Researcher: A phenylalanine on a helix, beside a group of strands, marks this site on a cupin domain-containing protein from Caldilineae.

The target sequence is: MKVFPLSERVDRTGEVALGPDESGTLTTYLIYGKLAPGETGRRLRPGEGREEILFVIEGTVRLEGAGRSDITCHSGWAVALPEGSDLWLSNLTSRPAQYVIAGGFTEPARFLQELQREARREQLQRES

The starting nanobody is: QVQLQESGGGLVQAGGSLRLSCAASGTTFNILAMGWYRQAPGKEREFVAAIIWNGEIVYADSVKGRFTISRDNAKNTVYLQMNSLKPEDTAVYYCAVARLDGSSDRIKTYWGQGTQVTVSS

Here is the predicted structure of the unmutated complex.
Amino acid sequence: MKVFPLSERVDRTGEVALGPDESGTLTTYLIYGKLAPGETGRRLRPGEGREEILFVIEGTVRLEGAGRSDITCHSGWAVALPEGSDLWLSNLTSRPAQYVIAGGFTEPARFLQELQREARREQLQRES
Amino acid sequence: QVQLQESGGGLVQAGGSLRLSCAASGTTFNILAMGWYRQAPGKEREFVAAIIWNGEIVYADSVKGRFTISRDNAKNTVYLQMNSLKPEDTAVYYCAVARLDGSSDRIKTYWGQGTQVTVSS
């Protein structure tokens, strides 16, 4: 049994992921995140073949998405982010926020479809 | 940061074989997939083969039975054995690594520089 000190591994992006290649789990991953006071614009987009649940450990975060009302999520609250979710996370308070995201792969084949779209996107940019 | 170094391309006659290699270095945690794509002149980059974190392998229909992908986890290296090569396999072959990133674009794809494969008739 392995222990992963994710809170000690957070980099300058404010998040750290424990992926299945490291954890040995088949379908699940975990993200630990910190959001500084006043920090905005952190994207939450699971993409195809994935779904997530955000749970706020400490503090308060705000979720914003195109074409929908903003949601405030307090400590101890959770928000489901099904496949196709595309939102932005902000901490508009003066105190730090911490959260975890529990995520899962719904089908490996759908994950590969996302990879194929990424290759096509890179080609269209034509910059390197 | 993941850095990718490809090798093994070249010129070969139809029916021949080549073996491509790609070594990943830098940040190699949270790798979800290693694989190969190709792009022929005037065409979109297309998927060839990938091996994912649980060992499952997927091939494009056009290469099934002729190409074999494998991975050496200790070296973070992926290989593509290409047999029974056809002129339509002529392309630049790109190594790709998909990594789970906890920031803006959950999955980030890292690309090699590409290696030319030319199959003469």

How do they meet?

Modeller: Every structure and binding verdict here is computed, not measured. Numbering runs sequentially along each chain, without an antibody scheme. That phenylalanine, target Phe111, touches all three binding loops, CDR1 to CDR3. The binder's framework lies along the helix, while CDR3 reaches across the strands. The best design so far serves as the template for each mutant.

Researcher: What do N30L in CDR1 and S104D in CDR3 do?

Modeller: Predicted binding is reduced. In the template, binder Asn30 hydrogen-bonds to the backbone of target Ala17 and Gly19, and binder Ser104 rests against target Arg43. Leucine's side chain cannot make such bonds, but the mutant has no reliable pose, and neither swap can be singled out.

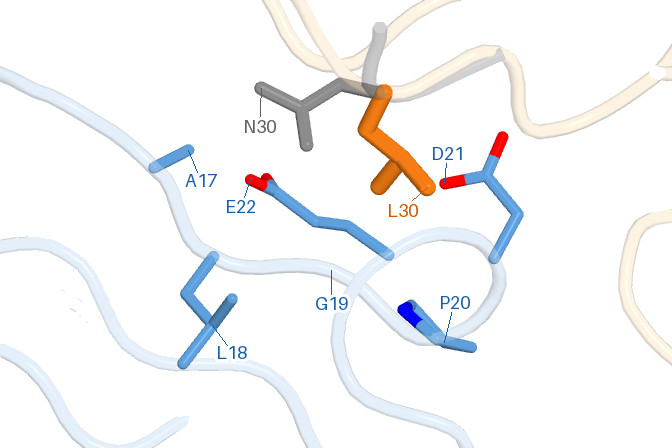
N30L near target Ala17, Gly19 and Asp21, with the old side chain gray, the new one orange and target residues blue. Only one of the repeated predictions is pictured each time, with dashes for its possible hydrogen bonds; the text goes by what most predictions agree on, which may be fewer bonds.

Researcher: What about F29S, V58P and S103G, one in each loop?

Modeller: Predicted binding is improved, and this becomes the template. Binder Gly103 makes a backbone hydrogen bond to target Glu15, which serine only grazes, perhaps because glycine bends more freely. Binder Pro58 keeps valine's contact with target Leu112, and position 29 stays peripheral. The framework also gains hydrogen bonds to target Arg126 and Glu127, so the credit is hard to assign.

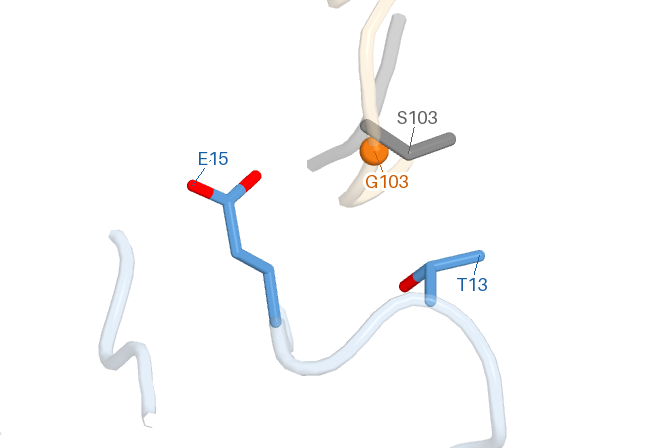
S103G with target Thr13 and Glu15.

Researcher: And I57K in CDR2 with D101T in CDR3?

Modeller: Predicted binding is essentially unchanged, so the template stays. Binder position 57 has no lasting target contact either way, and position 101 only brushes the surface around target Ala17.

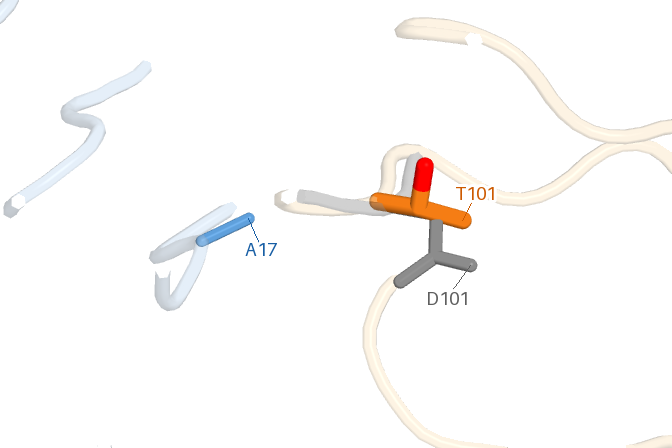
D101T beside target Ala17.

Researcher: How do N30Y and the CDR2 swaps W53M and N54W fare?

Modeller: They are predicted to weaken binding greatly. They remove the binder's Asn30 amide and its Trp53 ring, which lies against target Pro20, Phe105 and Phe111. Either loss could matter, as could the bulk at 54, but the mutant cannot be placed with confidence.

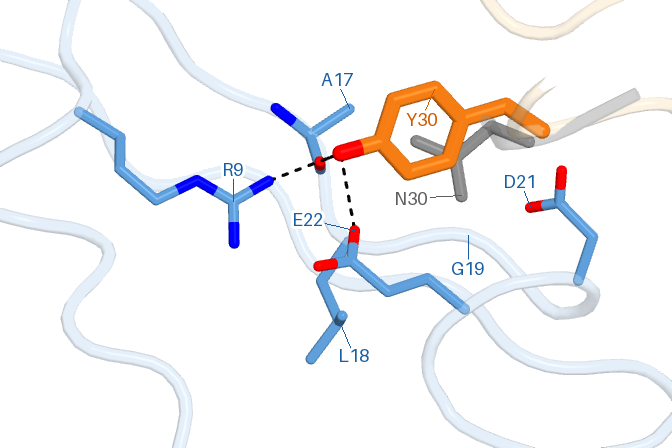
N30Y with target Ala17, Gly19 and Asp21.

Researcher: What happens with D101S, G102S and S104N, all in CDR3?

Modeller: Predicted binding is improved, and all three are carried forward. Binder Ser102 hydrogen-bonds to target Asp11 and Thr13, and binder Asn104 to the backbone of target Gly41 and Arg43, where the old residues hardly touch. Binder Ser101 stays marginal. Small polar side chains seem to suit these polar partners.

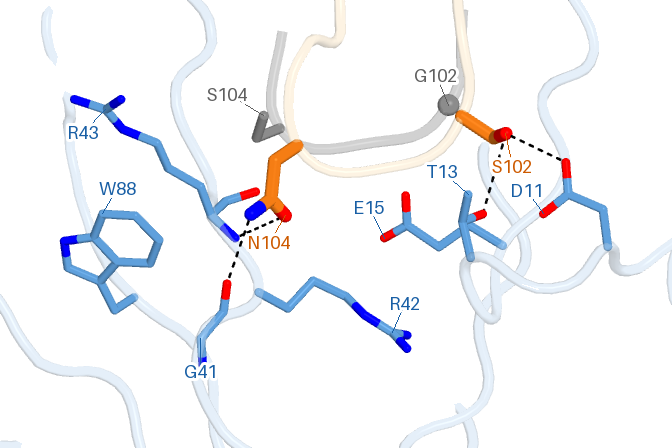
G102S and S104N among target Asp11, Thr13, Gly41 and Arg43.

Researcher: And L32V alone, in CDR1?

Modeller: It is predicted to strengthen binding and joins the template. Valine keeps leucine's contacts with target Phe105 and Phe111 but gives up Pro20. Binder Ile52 now meets target Pro108 and binder Asn54 meets target Leu26, while binder Trp53 loses its Pro20 contact and its bond to the Leu26 backbone. The shorter side chain may let CDR2 settle differently.

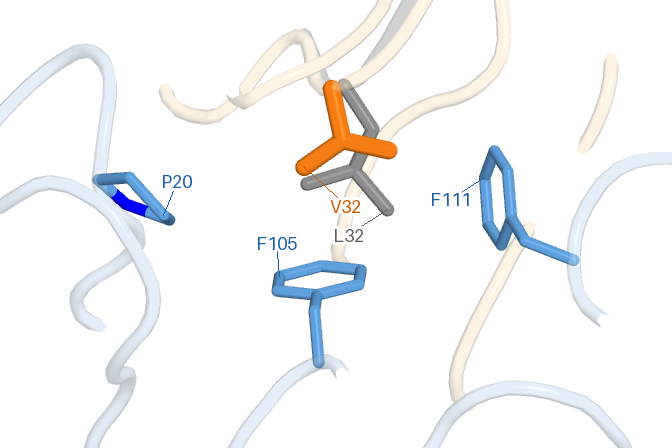
L32V with target Pro20, Phe105 and Phe111.

Researcher: What comes of S101G, G103R and T109L in CDR3?

Modeller: Predicted binding is reduced. Binder Arg103 keeps the backbone bond to target Glu15 and adds a salt bridge to target Glu39, but nears the like-charged target Arg42. Binder Leu109 adds contact with target Ala119, while some framework contacts with target Gln116 and Gln123 disappear. Repulsion or a shifted framework may outweigh the gains.

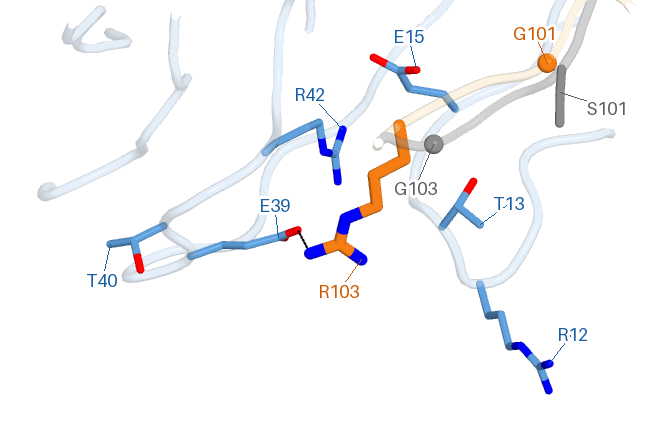
G103R and S101G with target Glu15, Glu39 and Arg42.

Researcher: What does N104W do by itself?

Modeller: It is predicted to weaken binding. Tryptophan still leans on target Arg43 but lacks asparagine's bonds to the target backbone at Gly41 and Arg43. Those bonds appear to be worth more than bulk.

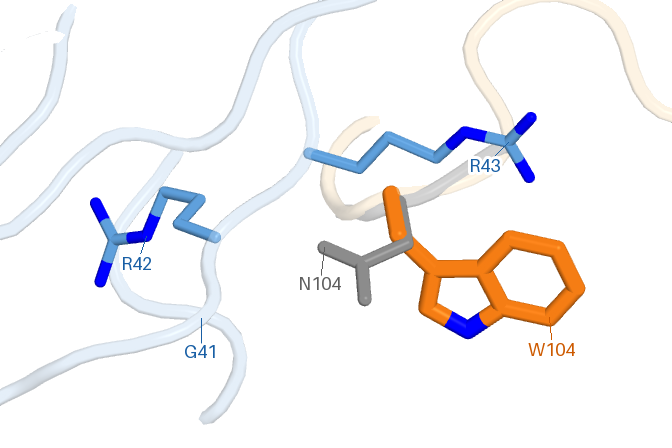
N104W beside target Gly41, Arg42 and Arg43.

Researcher: How about N30D and A33K in CDR1, with E56D in CDR2?

Modeller: Predicted binding is sharply reduced. Binder Asp30 trades the bonds to target Ala17 and Gly19 for bonds to target Asp21, bringing negative charges together. Binder Lys33 meets target Leu115 instead of alanine's partner, Phe111, and position 56 stays peripheral. Both new charges plausibly fit their surroundings poorly.

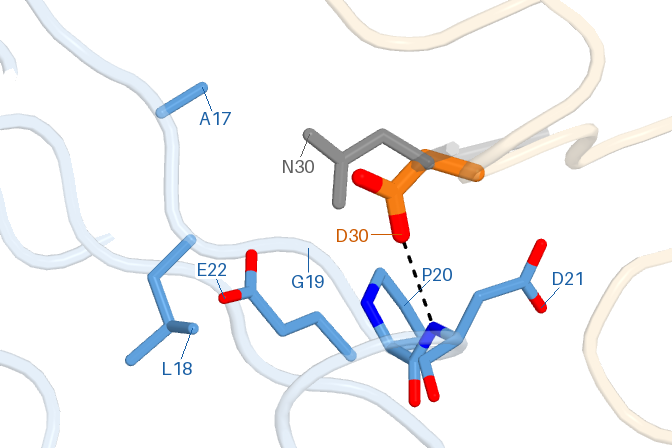
N30D with target Ala17, Gly19 and Asp21.

Researcher: And W53M with N54S?

Modeller: The pair is predicted to weaken binding greatly. Binder Trp53 spans target Thr27, Phe105, Pro108 and Phe111, whereas methionine reaches only Pro20. Serine loosens asparagine's contact with target Leu26. A thin, flexible chain probably cannot replace a broad ring on this nonpolar patch, though the swaps are not separated.

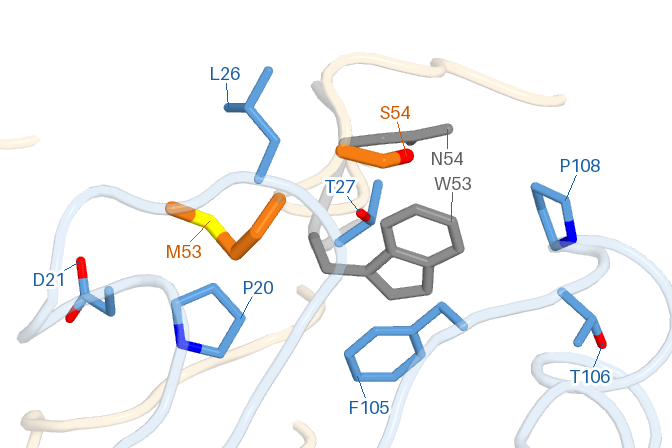
W53M and N54S among target Pro20, Leu26, Phe105 and Pro108.

Researcher: What follows from N30K and N104Q?

Modeller: Predicted binding is much reduced. Binder Lys30 loses the bonds to the target backbone at Ala17 and Gly19, and binder Gln104 loses those at Gly41 and Arg43. Glutamine carries the same amide as asparagine on a longer arm, which suggests that reach matters as well as chemistry.

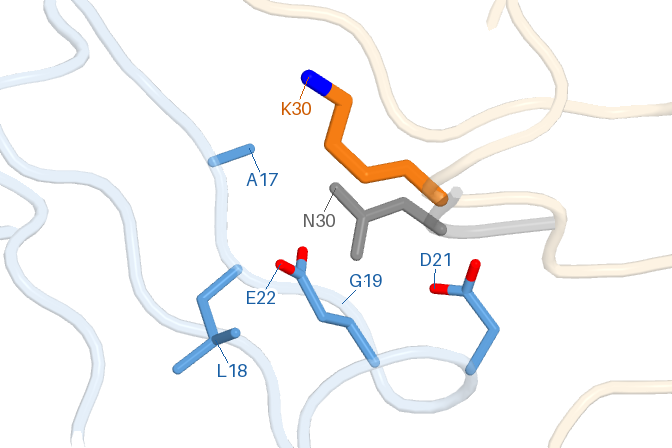
N30K near target Ala17, Gly19 and Asp21.

Researcher: What about R106I in CDR3?

Modeller: This single swap is predicted to weaken binding severely. Binder Arg106 forms salt bridges with target Glu15 and Glu52, while isoleucine keeps only the contact with target Arg50. Binder Asn104 also loses its hydrogen bonds, so the arginine may both pair with the acids and hold the loop in place.

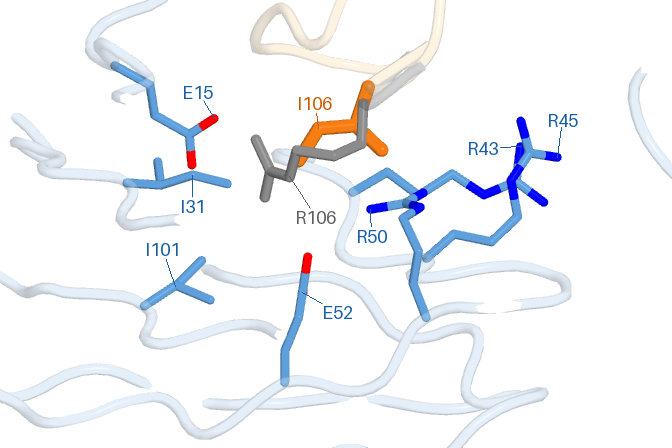
R106I with target Glu15, Arg50 and Glu52.

Researcher: How do W53M, G103L and T109H do together?

Modeller: Predicted binding is greatly reduced. Binder Met53 touches target Pro20 and Phe105 but misses Pro108 and Phe111, and binder Leu103 lacks the backbone bond to target Glu15. Binder His109 gains contacts along the target helix, apparently too little to compensate.

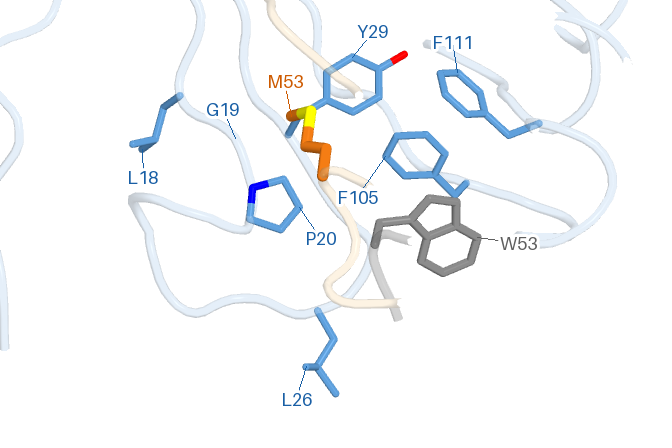
W53M near target Pro20, Phe105 and Phe111.

Researcher: And V32L, S101Q and S102G?

Modeller: They are predicted to weaken binding. Binder Gly102 gives up serine's bonds to target Asp11 and Thr13, binder Leu32 regains target Pro20, and position 101 stays marginal. This fits the earlier preference for valine and hints that the serine hydroxyl helps too.

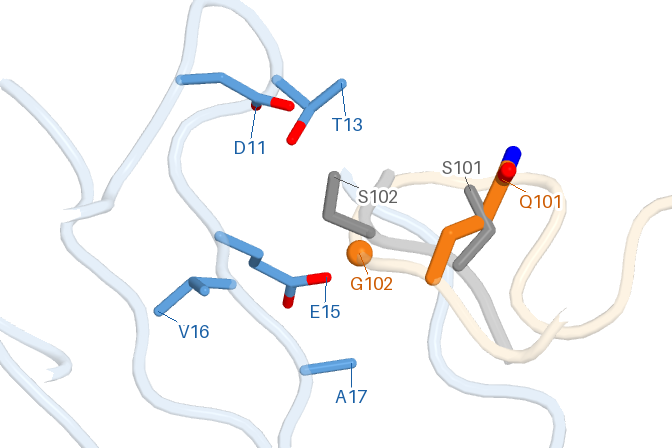
S102G and S101Q with target Asp11, Thr13 and Ala17.

Researcher: What do A33S, L100V and S101I give?

Modeller: Predicted binding is strongly reduced. In CDR3, binder Val100 keeps target Tyr29 but loses leucine's contact with target Ala17. Binder Ser33 still meets target Phe111, although binder Ile107 no longer does, and Ile101 only skims the target. Adjacent beta-branched residues might distort the loop, but the contacts identify no single cause.

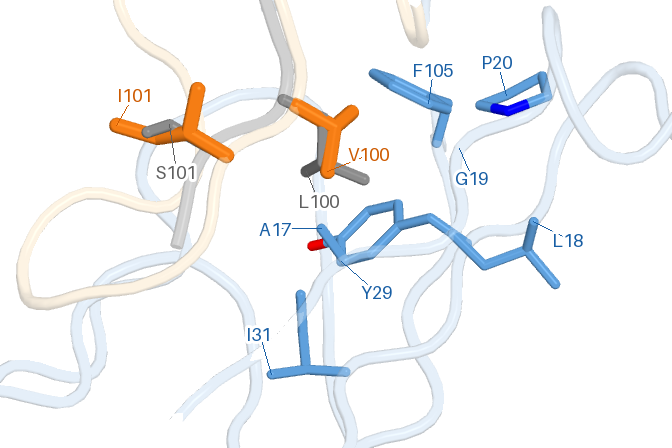
L100V and S101I near target Ala17, Tyr29 and Ile31.

Researcher: What about T28I in CDR1 and K108P in CDR3?

Modeller: Predicted binding is improved, and both swaps are kept. Neither new residue touches the target steadily, so contacts do not explain the gain. Proline may stiffen CDR3, but that is conjecture.

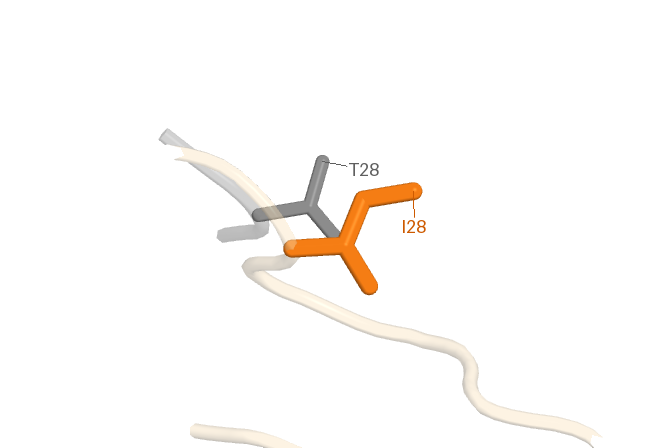
T28I, with no target residue close enough to be drawn.

Researcher: Which design is best overall?

Modeller: The one carrying T28I, F29S, L32V, V58P, D101S, G102S, S103G, S104N and K108P. Its predicted binding is greatly improved over the start, and its interface is modelled with confidence.

Its sequence is: QVQLQESGGGLVQAGGSLRLSCAASGTISNIVAMGWYRQAPGKEREFVAAIIWNGEIPYADSVKGRFTISRDNAKNTVYLQMNSLKPEDTAVYYCAVARLSSGNDRIPTYWGQGTQVTVSS

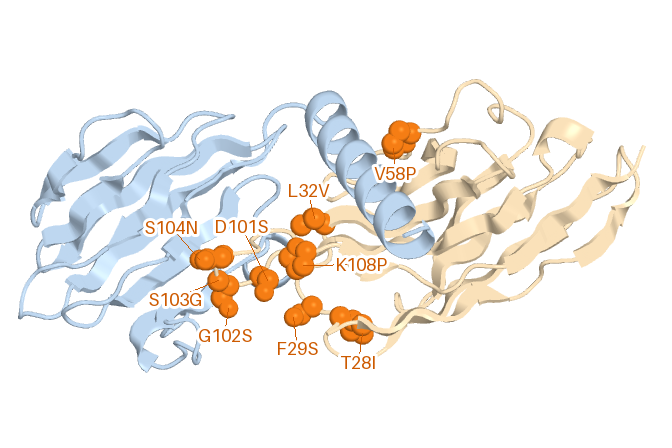
The final complex, target pale blue and binder pale orange, with side chains that differ from the start as orange spheres.

Researcher: So what does this target want from a binder?

Modeller: The predictions favor nonpolar cover around target Phe105 and Phe111, from the binder's broad Trp53 ring, compact Val32, small Ala33 and Ile107. Binder Leu100 covers target Ala17 and Tyr29, and the framework follows the helix.

On the polar surface, they favor binder Arg106 against target Glu15 and Glu52, short amides at binder 30 and 104 to bond with the target backbone, and a small hydroxyl at 102 next to glycine at 103. Single swaps support Val32, Asn104 and Arg106, while the rest is inferred from contacts and combined swaps.

In the binder, they argue against losing the charge at 106, enlarging 32 or 104 and, less certainly, replacing Asn30 or trading Trp53 for methionine. New charges near like charges, such as target Asp21 or Arg42, also look best avoided.